The target is the WWE domain of human DTX1, an E3 ubiquitin-protein ligase. The site is a patch of strands and adjoining loops, where hydrophobic side chains sit among polar and charged ones. A helical, 65-residue minibinder meets it with its second and third helices.

Target sequence: GLGFPPQNVARVVVWEWLNEHSRWRPYTATVCHHIENVLKEDARGSVVLGQVDAQLVPYIIDLQSMHQFRQDTGTMRPVRR

Starting binder: LSSGEMSVLIDELLKEAIELIERTGATQYNPPVKKWIRKFNSGEMTDEEMILRLGILIRVVKAEQ

The predicted pose of the binder on its target:
Amino acid sequence: GLGFPPQNVARVVVWEWLNEHSRWRPYTATVCHHIENVLKEDARGSVVLGQVDAQLVPYIIDLQSMHQFRQDTGTMRPVRR
Amino acid sequence: LSSGEMSVLIDELLKEAIELIERTGATQYNPPVKKWIRKFNSGEMTDEEMILRLGILIRVVKAEQ
Repeated sequence: GLGFPPQNVARVVVWEWLNEHSRWRPYTATVCHHIENVLKEDARGSVVLGQVDAQLVPYIIDLQSMHQFRQDTGTMRPVRR
Repeated sequence: LSSGEMSVLIDELLKEAIELIERTGATQYNPPVKKWIRKFNSGEMTDEEMILRLGILIRVVKAEQ
């Protein structure tokens, strides 16, 4: 029926990062998809965000610690799934 | 870990990070490591946070090879 949710709703995983104001901000859908693809390949790997979003070139997610790392400044922010 | 055990671990991780940067040529990470050392020595960074940051850096540099 029309009230049945789509089967792929559970596959939309939103990743967030904790900003400098202590507020969780979502990544774009494209970036979330990229994080999920890397996670499937290596749950302890590094996600190079600049591969899918040029505005995120200096950012990497370390999946082992669940932190975003900005390469040029060394800034680290928690991420969550 | 006790405070003495954390101090030994931090020294070991810092040595590993510095040696890794030198061995791999990843000198872009020297400025952030120097900043972390200053904050740690001034008391602005906890032992736990220093251990976390050094661990992340070591993993990131190794992944970049």

Every structure and binding effect here is computed rather than measured. Each step makes swaps in the working design, meaning the best binder so far, and is judged against it.

## Step 1: Positions 36 and 56

Is binding enhanced by W36→Y + I56→Y?

Prediction: No, greatly diminished.

On helix 2, W36 lies against target F69, G74 and M76. On helix 3, I56 nestles among target D62, S65, H67, F69 and M76. Tyrosine shrinks the first side chain and enlarges the second, plausibly spoiling the fit, but the variant has no reliable modelled placement to inspect.

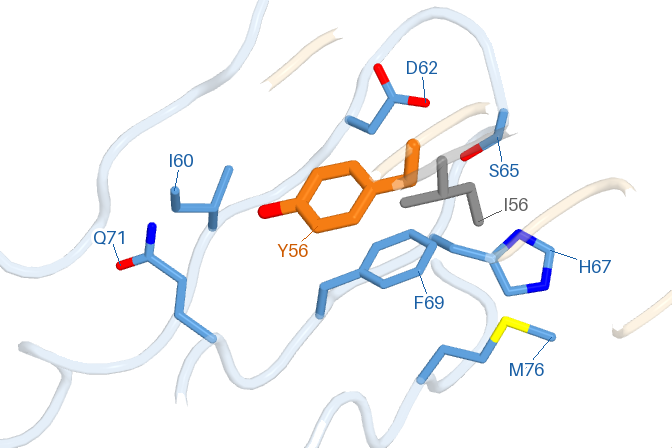
I56→Y near target I60, D62, S65, H67, F69, Q71 and M76, with the old side chain gray, the new one orange and target residues blue. Here and below, any dashes link polar atoms that lie close in one sampled model; the discussion ignores those that don't recur across predictions.

## Step 2: Positions 29 and 59

Y29→S + R59→K: keep or toss, binding-wise?

Prediction: Toss; binding worsens sharply.

Y29, on helix 2, touches target F69 and hydrogen-bonds to target Q71. R59, on helix 3, forms a salt bridge with target D62 and leans on target Q64. Serine lacks tyrosine's reach, while lysine keeps arginine's charge without its broad hydrogen-bonding head. Either loss could matter, and the new arrangement is uncertain.

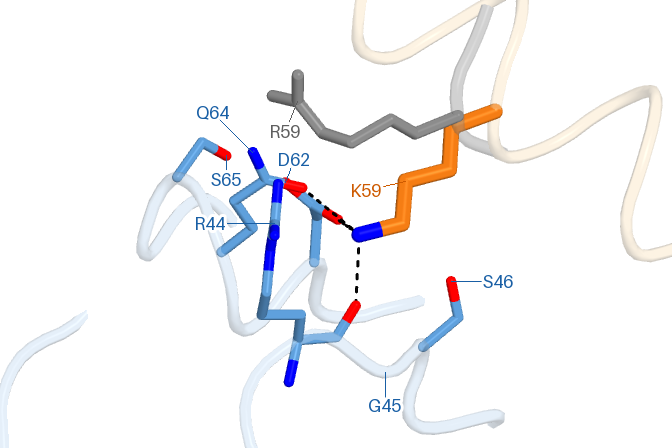
R59→K with target R44, G45, S46, D62, Q64 and S65.

## Step 3: Positions 52 and 59

How would binding shift with L52→S + R59→G?

Prediction: It would likely weaken a great deal.

L52, on helix 3, rests against target H67. Serine offers less nonpolar surface, and glycine both removes the charge facing target D62 and tends to loosen helices. No dependable complex emerges to separate these effects.

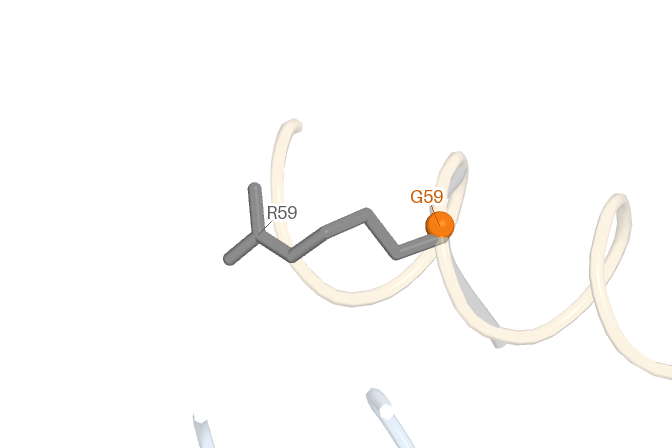
R59→G, with the old binder overlaid on the new pose and no target residue near enough to draw.

## Step 4: Positions 59 and 60

Suppose someone swaps in R59→S + V60→I. Is that an upgrade for binding?

Prediction: No, a large downgrade.

Binder V60 sits against target I60 and F69, and isoleucine adds just one carbon. Losing the salt bridge to target D62 seems the likelier culprit, though the binder's position is now unclear.

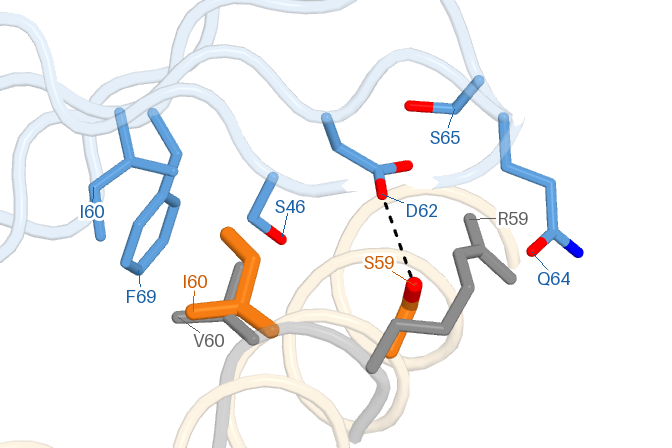
V60→I + R59→S with target S46, I60, D62, Q64, S65 and F69.

## Step 5: Positions 32, 57 and 63

What's the binding verdict on P32→L + L57→V + A63→Y?

Prediction: Favorable, with much stronger binding.

On helix 2, proline only grazes target T73 and G74, whereas leucine settles against them. On helix 3, alanine skims target S46, while tyrosine covers both it and target V48. This added packing probably outweighs the losses: V57 pulls back from target F69, Y29 stops packing against target Q71, and W36 leaves target G74. All three swaps enter the working design.

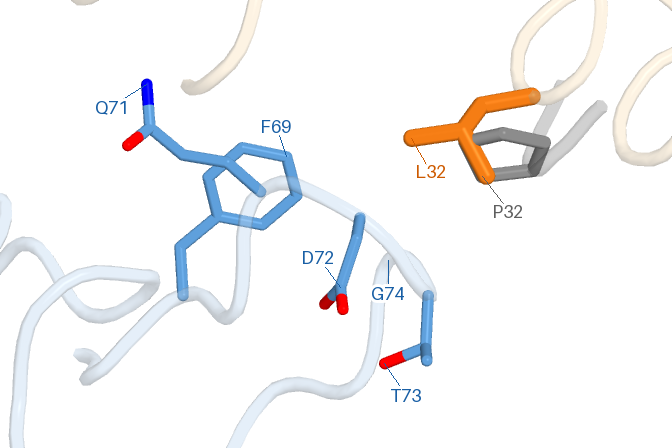
P32→L with target F69, Q71, D72, T73 and G74.

## Step 6: Positions 32 and 53

Were the binder to carry L32→V + R53→F, how would it fare?

Prediction: Likely far worse than the working design.

Valine shortens the side chain facing target T73 and G74 and suits helices less well. R53, on helix 3, touches target M76 and hydrogen-bonds to the target's G74 backbone, a bond phenylalanine's side chain cannot make. Without a trustworthy structure, the cause stays open.

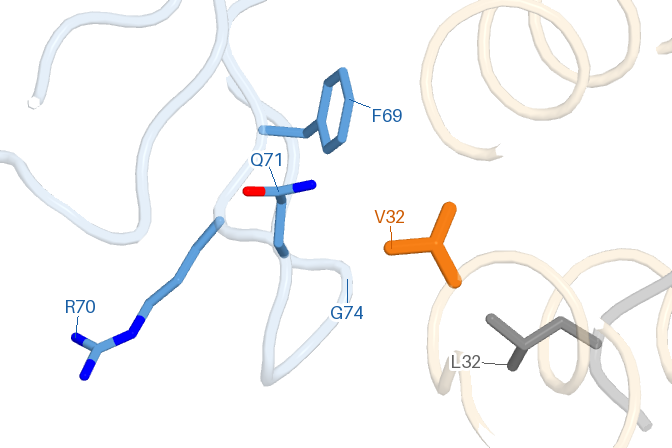
L32→V with target F69, R70, Q71 and G74, the old binder overlaid on the new pose.

## Step 7: Positions 53, 56 and 64

Is binding enhanced by R53→F + I56→V + E64→Q?

Prediction: No, essentially unaltered.

F53 loses the backbone bond but still touches target M76. V56 gives up target S65 and H67 while holding D62, F69 and M76. Near the end of helix 3, Q64 preserves glutamate's hydrogen bond to target Q71. Phenylalanine at 53 thus looks tolerable in this company. The working design stays put.

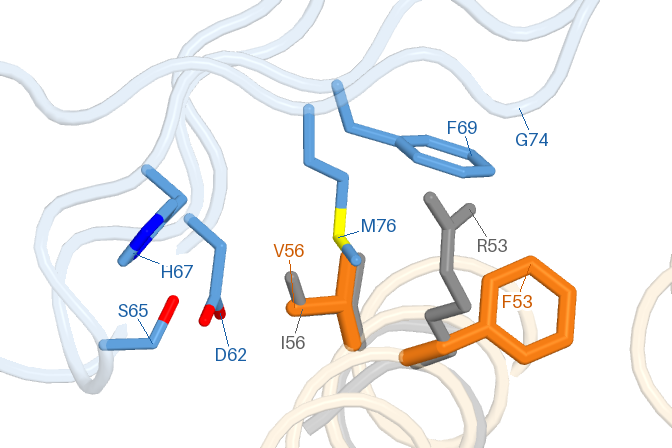
I56→V + R53→F with target D62, S65, H67, F69, G74 and M76.

## Step 8: Positions 56 and 60

I56→V + V60→I: keep or toss?

Prediction: Either. Binding is about the same.

V56 again sheds target S65 and H67, while the binder's new I60 reaches target F69. Binder Y63 trades target V48 for G45 and a hydrogen bond to the target's S46 backbone. Gains and losses may cancel, and neither swap is carried forward.

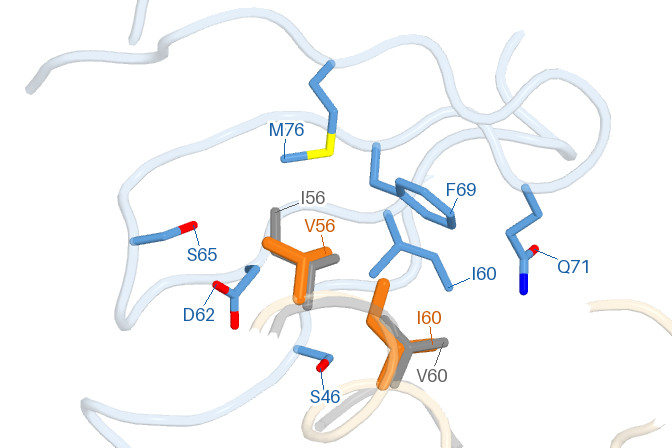
I56→V + V60→I with target S46, I60, D62, S65, F69, Q71 and M76.

## Step 9: Positions 63 and 64

How would binding shift with Y63→S + E64→S?

Prediction: It would likely weaken.

S63 hydrogen-bonds to target S46, but the ring's packing against target S46 and V48 is gone. S64 loses the bond to target Q71. One new polar contact apparently cannot repay both losses.

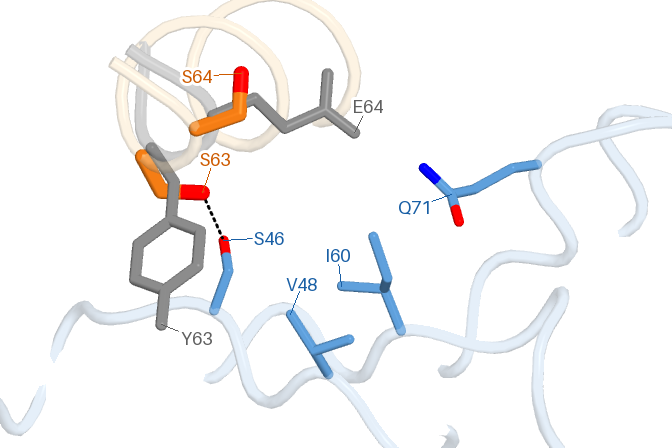
Y63→S + E64→S with target S46, V48, I60 and Q71.

## Step 10: Positions 53 and 61

Would swapping in R53→N + V61→I be an upgrade for binding?

Prediction: Yes, an upgrade.

N53 stays against target M76 without arginine's backbone bond. Position 61, on helix 3, has no lasting target contact before or after. Elsewhere, L32 gains target F69 and W36 regains target G74, while L52 loses a contact with target M76 acquired in step 5. Helix 2 may sit more snugly, though neither swap can claim the credit alone. Both join the working design.

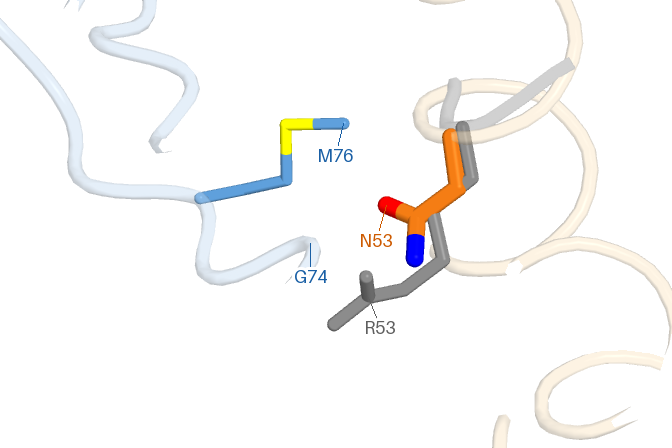
R53→N with target G74 and M76.

## Step 11: Positions 53 and 59

What's the binding verdict on N53→V + R59→L?

Prediction: Unfavorable, with much weaker binding.

Valine replaces the asparagine beside target M76, and leucine offers no charge to pair with target D62. As with every earlier replacement of R59, the binder cannot be placed reliably. That points toward the arginine, although it never changes alone.

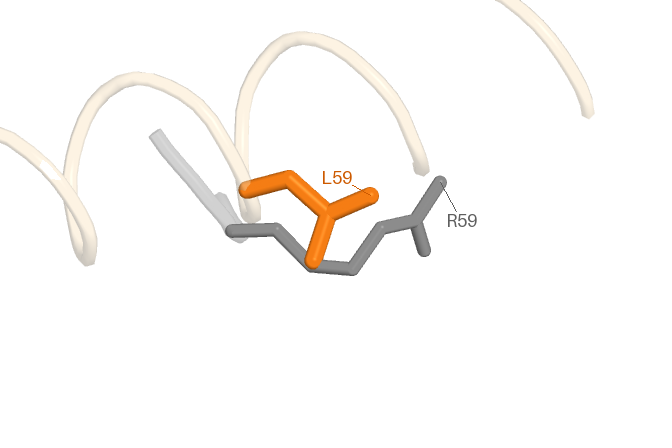
R59→L, with the old binder overlaid on the new pose and no target residue within drawing range.

## Step 12: Positions 32, 47 and 63

How would a binder carrying L32→V + D47→K + Y63→A fare?

Prediction: Likely worse than the working design.

V32 retains target T73 and G74 but loses F69. A63 merely brushes target S46 and misses V48. The charge reversal at 47, on helix 3, makes no steady target contact. Binder Y29, W36 and V57 pick up contacts, seemingly too little to offset the trimmed side chains.

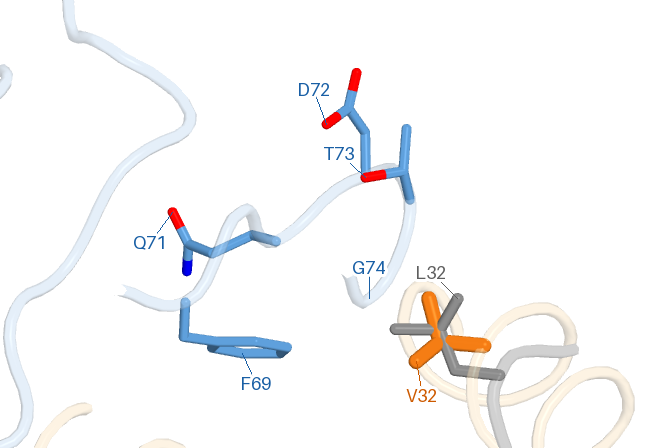
L32→V with target F69, Q71, D72, T73 and G74.

## Step 13: Positions 52, 56 and 59

Is binding enhanced by L52→T + I56→W + R59→T?

Prediction: No, severely diminished.

The threonines replace the leucine against target H67 and the arginine paired with target D62. Tryptophan may also overcrowd the space beside target F69 and M76. The modelled complex is too uncertain to assign blame.

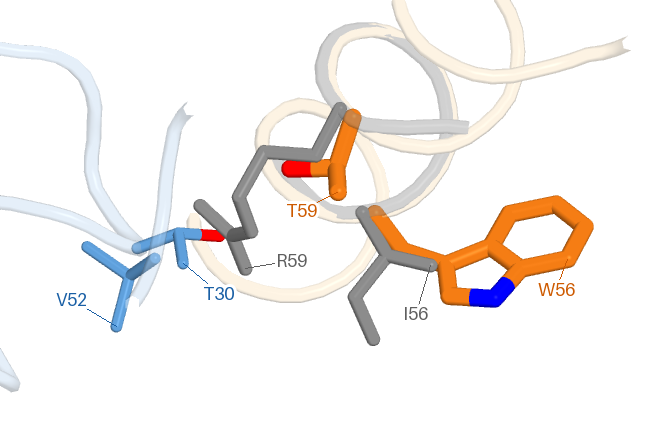
I56→W + R59→T with target T30 and V52, the old binder overlaid on the new pose.

## Step 14: Positions 56 and 63

I56→N + Y63→L: keep or toss?

Prediction: Toss; binding worsens greatly.

Asparagine brings a polar amide to a position facing target F69 and M76, where burial is probably costly. Leucine removes the ring that covers target S46 and V48. No convincing placement results.

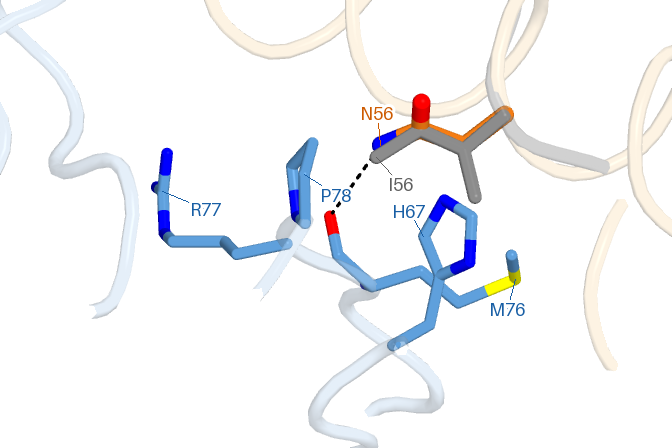
I56→N with target H67, M76, R77 and P78, the old binder overlaid on the new pose.

## Step 15: Positions 19 and 56

How would binding shift with E19→D + I56→V?

Prediction: It would probably strengthen.

V56 holds target D62, F69 and M76 while releasing S65 and H67, and L52 regains target M76. Neither residue at 19, on helix 1, steadily touches the target. Since I56→V also appears in two neutral steps, the contacts do not fully explain the gain. Both swaps are kept.

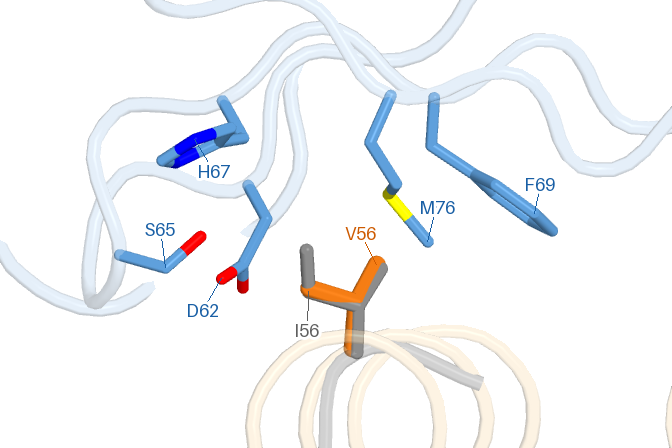
I56→V with target D62, S65, H67, F69 and M76.

## What this target wants

The best design overall comes from step 15 and is predicted to bind far better than the start. It carries E19→D + P32→L + R53→N + I56→V + L57→V + V61→I + A63→Y.

Final binder: LSSGEMSVLIDELLKEAIDLIERTGATQYNPLVKKWIRKFNSGEMTDEEMILNLGVVIRVIKYEQ

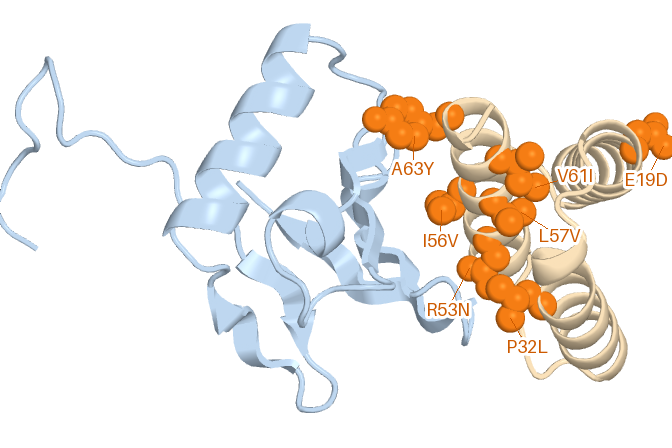
The final complex, with the target pale blue, the binder pale orange and side chains that differ from the start as orange spheres.

The predictions favor a hydrophobic center over target F69 and M76, built from binder W36 and a compact valine or isoleucine at 56. Flanking it are L52 against target H67 and valine or isoleucine at 60 against target I60. At the edges, they favor leucine at 32 on the target's T73–G74 loop and tyrosine at 63 over target S46 and V48.

Among polar contacts, they favor arginine at 59 opposite target D62. The best design also keeps hydrogen bonds from Y29 and E64 to target Q71, and from K35 to the target's T73 backbone. Position 53 appears not to need arginine's hydrogen bond, and asparagine serves there.

Because the swaps always come in groups, these preferences are inferences. With that caution, the predictions argue against replacing R59, putting a bulky aromatic or polar residue at 56, or shrinking the side chains at 32 and 63.